# Mutations in a minibinder against a Rhodobacterales DUF1311 domain-containing protein

Target, the DUF1311 domain-containing protein: MTIRTATCAALLLCGLTAPQAQAASADLSLDALIDCARGPASSGVMCISEALEPCDAVVPETPAVAALCYQEARQSFEADFPAALDAVEAKEGEATGAEARIVVRYEVLTRALLCDRDTELLALKGGTEGEITRQKARCMTLVTGDTWLRLRLTTAPRPKP

Starting minibinder: GYIIQIERMPNHGIIDALVEKPEIGIFMMIRFMKKSLIIEVALKDPKGKIYGKIFELKDPSVFDLDDEELKEKLEETIDEVVEVYVEEVVNN

In silico complex, binder last:
């Protein structure tokens, strides 16, 4: 054990503000999001955006709290991607499943570039690091969630006509 | 150990470390901000409350580390960071 390691940790904790606590959770029901998106007047992005209201409500003074809230929601979508992609493979075969994995990966990457563009625009308008990171976290959660939702909707049986 | 994911926004001088230890219910974001020289920590405790606190970033050389170097540094110190953070939050 080295004292230099403990000293570095102590230096990270030289606080500038008092700790503040907030209850913030975007506990998502993935089935509820699918049901919302199947509605005739709804879009997947709108459904996810509404589910993120608890993260949106975090006060502006603690943007990392909001970002953590968005990250947890994003992780819920990411955790279900393998099952969603397995459903494609089961329905359509190994080759189509492999194609879907590639297509989904690039869809998220290309749409994430718009999130990066928006952070640069916010920085030009004088956005703080906290505002920029909060906006980026929300944007990435929407991109990830929308991609996930569209994948689930295309692979589930839809007796909708 | 800890599950650590590093996300970077190099155009803005920002590093986020997402840190998890599920066996004790800890989920944490450690954010390094180069322009403001700030570290912001958000920690979700096992009861689901999220705490936020801002610290001074005294050594910006953290931005010169690659992801594996940063993860190693965080793994060496994160138990101490969590203990000090929880003691400061709980006792104040």
């Amino acid at each position: 054990m080295t004292i230099r390691t403990a000293t570095c940790a102590a230096l990270l904790l030289c606080g500038l503000t008092a700790p503040q606590a907030q209850a913030a959770s975007a506990d998502l029901s993935l089935d509820a999001l699918i049901d919302c998106a199947r509605g005739p007047a709804s879009s997947g992005v709108m459904c996810i955006s509404e589910a993120l209201e608890p993260c949106d409500a975090v006060v502006p003074e603690t943007p990392a709290v909001a970002a953590l809230c968005y990250q947890e929601a994003r992780q819920s979508f990411e955790a279900d991607f393998p099952a969603a992609l397995d459903a494609v493979e089961a329905k359509e075969g190994e080759a189509t499943g492999a194609e879907a994995r590639i297509v989904v990966r690039y869809e998220v990457l290309t749409r994430a570039l718009l999130c990066d563009r928006d952070t640069e625009l916010l920085a030009l308008k004088g956005g703080t690091e906290g505002e920029i990171t909060r906006q980026k976290a929300r944007c990435m959660t929407l991109v990830t969630g929308d991609t996930w939702l569209r994948l689930r909707l295309t692979t589930a049986p839809r007796p909708k006509p | 150990g800890y599950i650590i994911q590093i996300e970077r926004m190099p155009n803005h001088g920002i590093i986020d470390a997402l840190v998890e230890k599920p066996e004790i219910g800890i989920f944490m974001m450690i954010r390094f901000m180069k322009k403001s020289l700030i570290i912001e920590v958000a920690l979700k405790d096992p009861k689901g409350k999220i705490y936020g606190k801002i610290f001074e970033l005294k050594d910006p050389s953290v931005f010169d580390l690659d992801d594996e170097e940063l993860k190693e540094k965080l793994e060496e110190t994160i138990d101490e960071v969590v203990e000090v953070y929880v003691e400061e939050v709980v006792n104040n």

All structures and effects described here come from computation, and none from laboratory measurement.

## Binder strands 4 and 5 and helix 2

In the first design, Glu40→Met was expected to hurt greatly. In the starting binder, which served as the baseline, Glu40 on strand 4 lay against target Pro63 and Ala64 and hydrogen-bonded to the Ala64 backbone. With methionine, no reliable binding arrangement emerged. The site probably needed a good hydrogen-bond acceptor, which methionine could not supply.

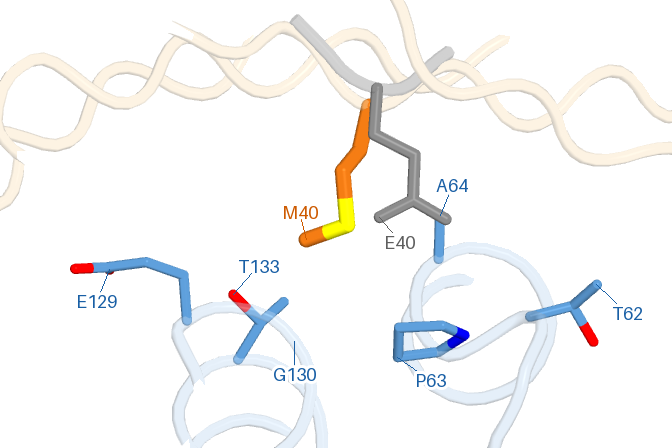
Glu40→Met near target Pro63 and Ala64, with the old side chain in gray, the new one in orange and target residues in blue. Each close-up shows one of several predicted models, with close polar atoms joined by dashes; the description keeps to bonds found in a majority of the models.

Ala42→Asp + Leu43→Thr + Ile54→Thr was also expected to hurt severely. Ala42 had nestled against target Ala64, Val65 and Leu68, Leu43 had grazed Leu68, and Ile54 had rested on target Leu16. The complex could no longer be modelled with confidence. Burying a charge at position 42 was a plausible cause, although all three mutations replaced nonpolar side chains with polar ones.

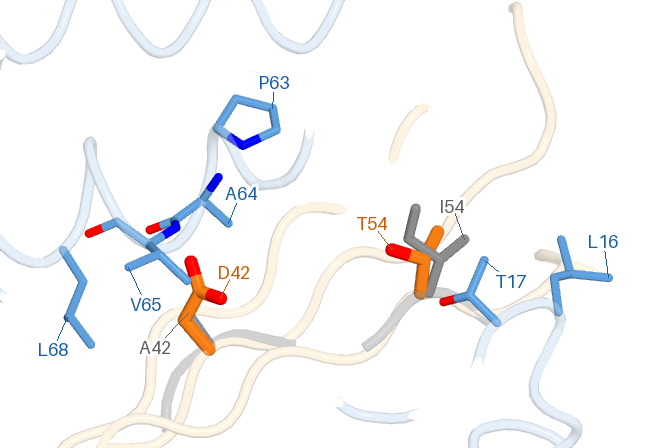
Ala42→Asp and Ile54→Thr, overlaid on the earlier design's pose, with target Leu16, Ala64, Val65 and Leu68.

Glu40→Asp + Ile54→Leu was expected to help substantially and became the baseline. The shorter Asp40 kept the hydrogen bond to the target Ala64 backbone. On strand 5, Leu54 retained the packing on target Leu16, added backbone pairing with it, and both touched and hydrogen-bonded to Thr17. This suggested a closer fit between the strand and the target loop, though neither mutation was tested alone.

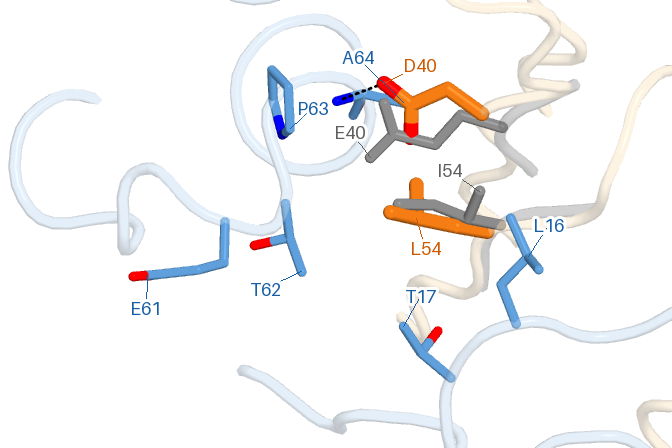
Ile54→Leu and Glu40→Asp with target Leu16, Thr17, Pro63 and Ala64.

Lys34→Glu + Glu80→Leu + Asn92→Ser was expected to make little difference, and the baseline stood. Residue 34 bonded to target Glu129 through its backbone, an interaction that survived the charge reversal. Residue 92 had no persistent target contact in either form. On helix 2, Leu80 gave up the glutamate's contacts with target Ala10, Leu12 and Leu13, including a hydrogen bond to the Leu12 backbone, so these appeared dispensable in this combination.

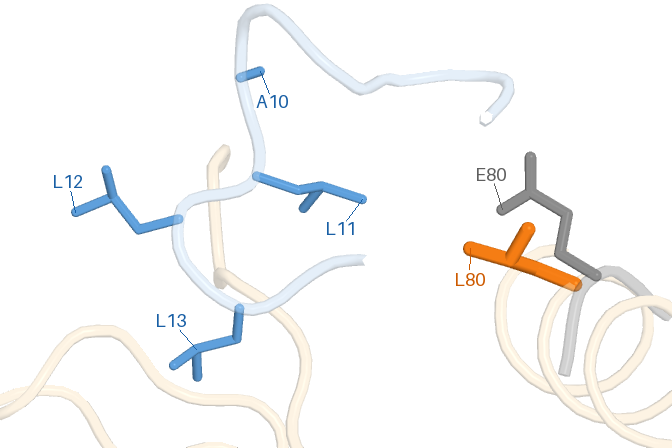
Glu80→Leu beside target Ala10, Leu12 and Leu13.

Gly52→Ala was expected to hurt. Gly52 on strand 5 had paired backbone to backbone with target Gln20. Alanine lost that pairing and pressed on target Thr62, while binder Leu54 lost its pairing and packing with Leu16. Even a methyl group seemed enough to disturb the strand's fit.

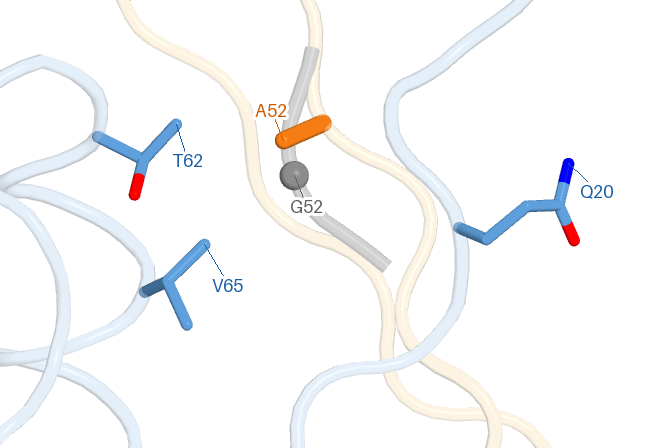
Gly52→Ala with target Gln20, Thr62 and Val65.

A large setback was expected from Ile50→Glu + Glu87→Phe + Glu88→Leu. Ile50 had paired with the backbone of target Gln22 and covered Ala24 and Val65. On helix 2, Glu88 had touched target Pro19, whereas Glu87 had no lasting contact. The variant could not be placed reliably on the target. A carboxylate on the nonpolar patch at position 50 may have been responsible, but the helix mutations could not be excluded.

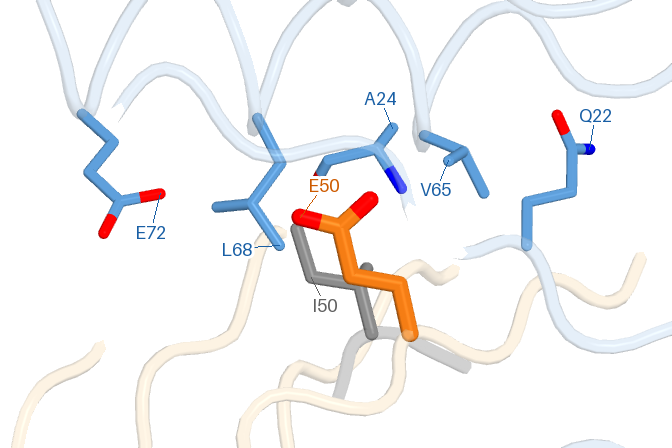
Ile50→Glu with target Gln22, Ala24 and Val65.

## The His12 loop and strands 2 and 4

His12→Asn + Leu18→Met was expected to hurt considerably. Binder His12 had hydrogen-bonded to target Thr119 and packed against Thr119, Glu120 and Ile132. The smaller asparagine kept only the Ile132 contact. Because Met18 lay on target Gln71 just as leucine had, the loss of the histidine's interactions was the likelier explanation.

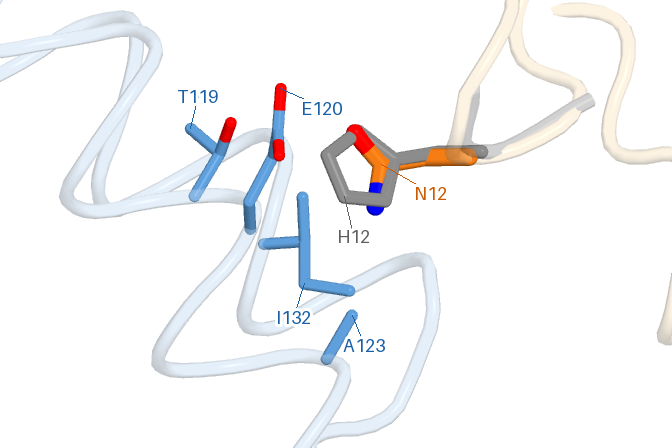
His12→Asn with target Thr119, Glu120 and Ile132.

Gly13→Arg + Asp40→Arg + Val41→Ala was likewise expected to do great harm. Gly13 and Val41 had only brushed target Glu129 and Ala64, respectively, while Asp40 had hydrogen-bonded to the Ala64 backbone. No dependable model of the complex resulted. Arginine is a bulky donor, so its presence at position 40 fitted the idea that an acceptor was needed there, without proving it.

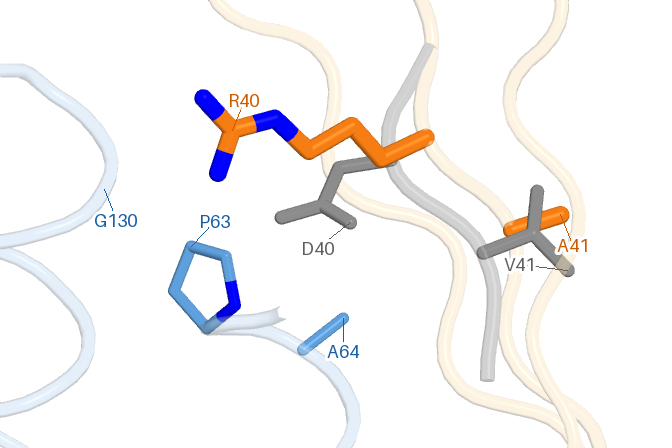
Asp40→Arg and Val41→Ala, overlaid on the earlier design's pose, near target Pro63 and Ala64.

## Binder Phe55 and the target's N-terminal loop

Phe55→Trp + Lys58→Ser + Glu88→Phe was expected to hurt. Phe55 on strand 5 had lain across target Leu13, Cys14 and Gly15, whereas tryptophan only skimmed Cys14, Gly15 and Leu16. Residue 58 remained marginal to the interface, and Phe88 preserved the contact with target Pro19. The larger ring at position 55 may have seated poorly on the loop.

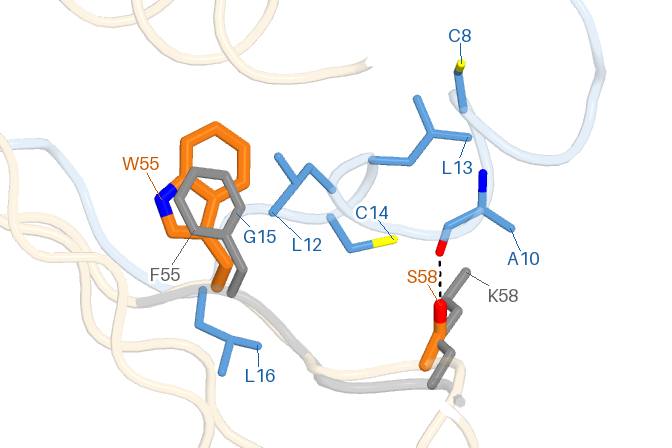
Phe55→Trp and Lys58→Ser beside target Cys8, Ala10 and Leu13 through Leu16.

On its own, Phe55→Ala was expected to hurt badly. Alanine touched target Leu13 and Leu16 but no longer covered Cys14 and Gly15, and binder Leu54 lost its pairing and packing with Leu16. New contacts from binder Ile39 to target Leu12 and binder Lys53 to Leu16 did not compensate. The phenyl ring probably helped hold the loop in register with strand 5.

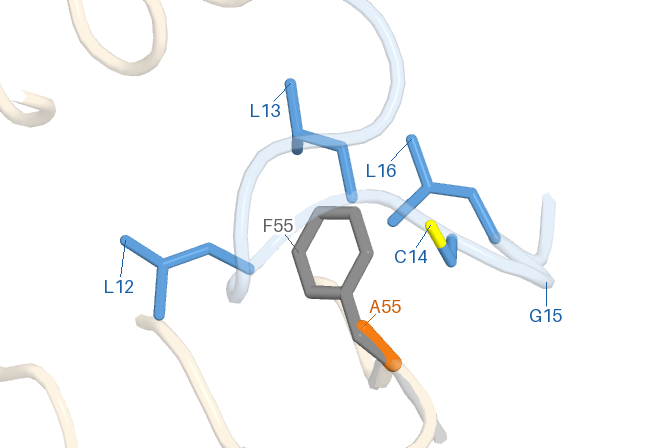
Phe55→Ala with target Leu13, Cys14, Gly15 and Leu16.

Phe27→Ser + Phe55→Val was expected to hurt as well. Phe27 on strand 3 had spanned target Leu68, Glu72 and Gln75, but serine scarcely reached Leu68. Val55 made only glancing contact with target Leu11 and Cys14, and binder Leu54 lost its backbone bonds to Leu16 and Thr17. The contacts did not explain why this pair cost less than alanine at position 55 alone.

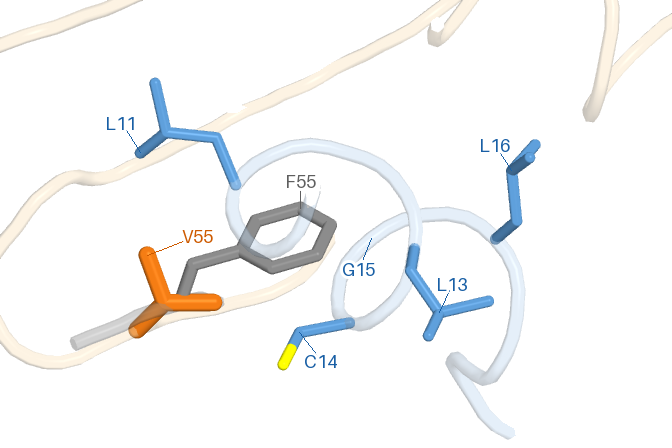
Phe55→Val with target Leu11, Leu13, Cys14 and Gly15.

## The surface around target Thr133 and Val65

Arg31→Ile was expected to help and was carried into the baseline. Arg31 on strand 3 had touched and hydrogen-bonded to target Thr133. Isoleucine gave up the bond but packed against both Thr133 and Ala64, whose methyl groups probably suited a compact nonpolar neighbor. Binder Met9 also shifted from target Thr119 toward Ile132 and Thr133. Binder Glu7 switched its salt bridge from target Lys136 to Arg74, but it had also done so with Gly52→Ala and Phe55→Ala, making that an unlikely source of the gain.

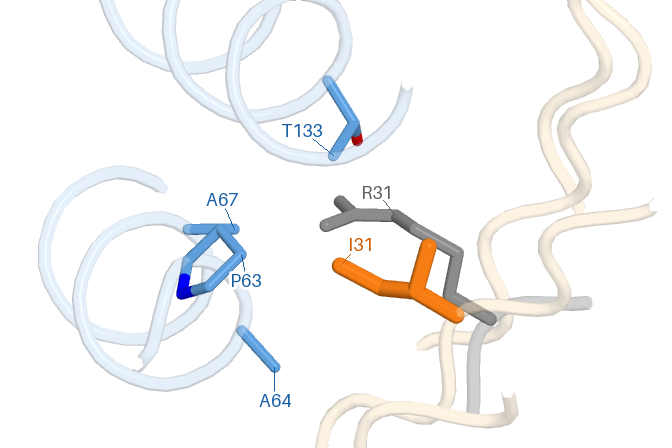
Arg31→Ile with target Ala64, Ala67 and Thr133.

Asp16→Val was expected to be roughly neutral and was not retained. Asp16 on strand 2 had hydrogen-bonded to target Thr133, which valine only grazed. Binder Ile14 also lost contact with Thr133, and the salt bridge between binder Glu7 and target Arg74 disappeared. These interactions seemed to contribute little overall.

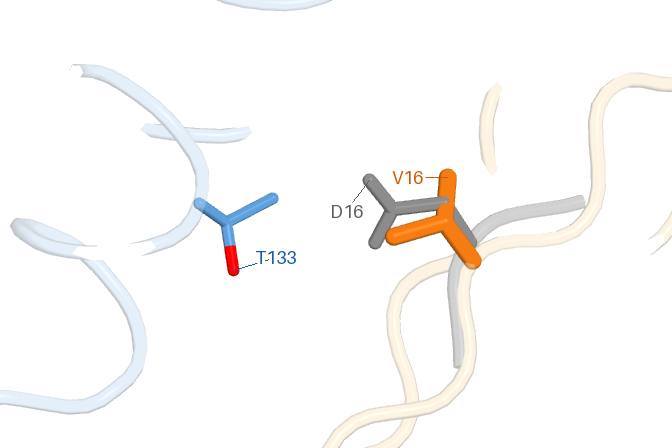
Asp16→Val beside target Thr133.

Asp16→Asn + Lys49→Thr + Ile50→Val was expected to help, giving a new baseline. Asn16 lost the hydrogen bond to target Thr133. On strand 5, Thr49 packed on target Ala21, where lysine had only brushed Gln22. Val50 kept the Gln22 backbone pairing and the Val65 contact while releasing Ala24 and Leu68. Threonine and valine both favor strand conformations and may have improved the local fit, but the gain could not be assigned to one mutation.

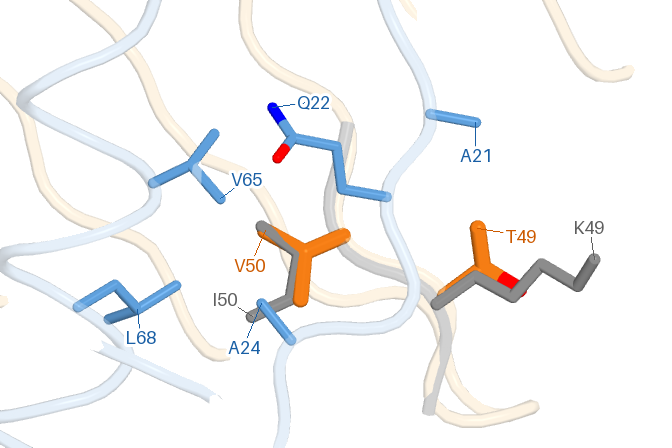
Ile50→Val and Lys49→Thr with target Ala21, Gln22, Ala24, Val65 and Leu68.

## The binder loops and strand 5

Asn11→His + Lys34→Val + Lys35→Met was expected to hurt greatly. Asn11 had hydrogen-bonded to target Glu120. The backbones of both lysines had bonded to target Glu129, and Lys35 had also packed against it. The binding arrangement became uncertain. Because position 34 had tolerated glutamate, its positive charge was probably not the issue. An altered loop shape or the loss of Asn11 or Lys35 remained possible causes.

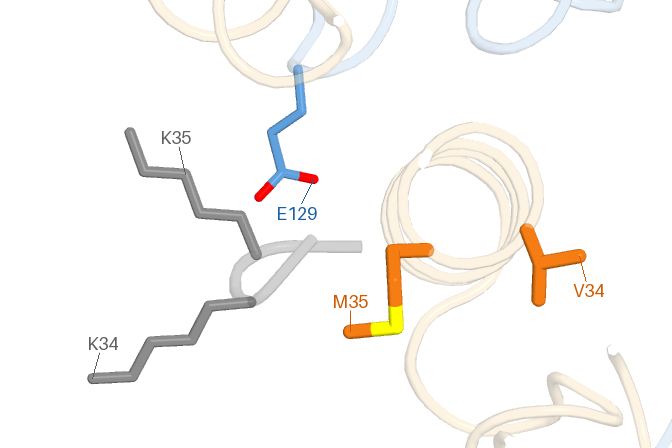
Lys35→Met and Lys34→Val, overlaid on the earlier design's pose, beside target Glu129.

His12→Phe + Val50→Thr + Gly52→Ala was expected to hurt. Phe12 kept the histidine's packing and added target Ala123, but could not hydrogen-bond to Thr119, and binder Asn11 lost its bond to Glu120. Thr50 still touched target Val65, and Ala52 again met Thr62, but their backbone pairings with Gln22 and Gln20 were gone. Gly52→Ala had been unfavorable alone, so the part played by the other mutations was unclear.

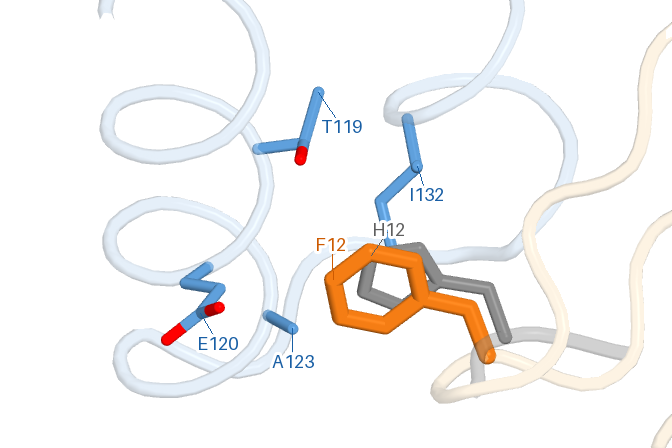
His12→Phe with target Thr119, Glu120, Ala123 and Ile132.

For His12→Tyr + Val50→Ile, the expectation was again that it would hurt. Ile50 preserved the pairing with target Gln22 and the packing on Val65, and regained Ala24. Tyr12 packed on target Thr119, Ala123 and Ile132, but the hydrogen bonds from position 12 to Thr119 and from binder Asn11 to Glu120 were lost. Ring packing apparently did not replace these polar contacts, although reverting position 50 may also have contributed.

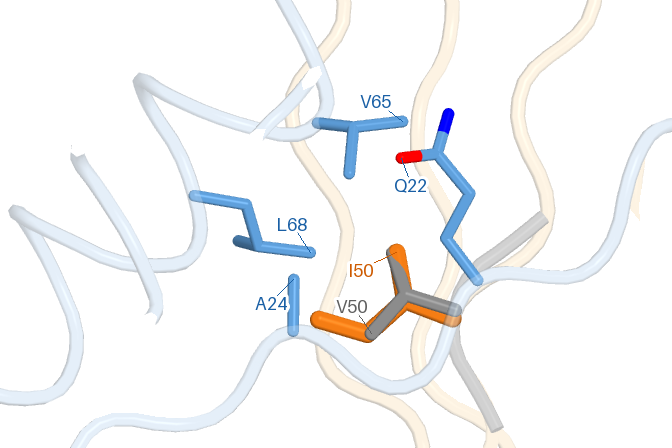
Val50→Ile with target Gln22, Ala24, Val65 and Leu68.

## The interface as a whole

The best design carried Asp16→Asn + Arg31→Ile + Glu40→Asp + Lys49→Thr + Ile50→Val + Ile54→Leu. It was expected to be a large improvement on the starting binder, and its interface was modelled with confidence.

Final minibinder: GYIIQIERMPNHGIINALVEKPEIGIFMMIIFMKKSLIIDVALKDPKGTVYGKLFELKDPSVFDLDDEELKEKLEETIDEVVEVYVEEVVNN

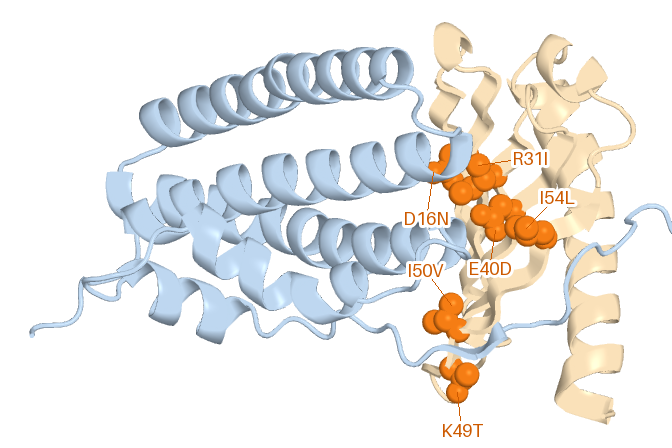
The final complex, with the target in pale blue, the binder in pale orange and side chains that differ from the start as orange spheres.

The predictions favored a binder whose strand 5 paired closely with the backbone of target residues Cys14 through Gln22. This went with a branched nonpolar residue at binder position 50, glycine at 52, leucine at 54 and phenylalanine at 55. The clearest evidence was for Gly52 and Phe55, each of which was costly to replace with alanine alone.

Around target Ala64, the predictions favored a carboxylate at binder position 40 to accept the backbone hydrogen bond, and isoleucine over arginine at 31 to pack between Ala64 and Thr133. Small, nonpolar Ala42 and aromatic Phe27 covered the adjoining helix surface around target Leu68, though neither was mutated alone. Binder Asn11 and His12 supplied hydrogen bonds to target Glu120 and Thr119, and every design that replaced either fared worse, always alongside other mutations. The backbone of binder residues 34 to 36 held target Glu129, while the side chains at 16, 34, 80 and 92 appeared more forgiving.

The predictions argued against methionine at position 40, added bulk at 52 and any of the tested substitutes for Phe55. Less certainly, they disfavored charges on the nonpolar contacts at 42 and 50, and trading the hydrogen bond of His12 for a larger aromatic ring.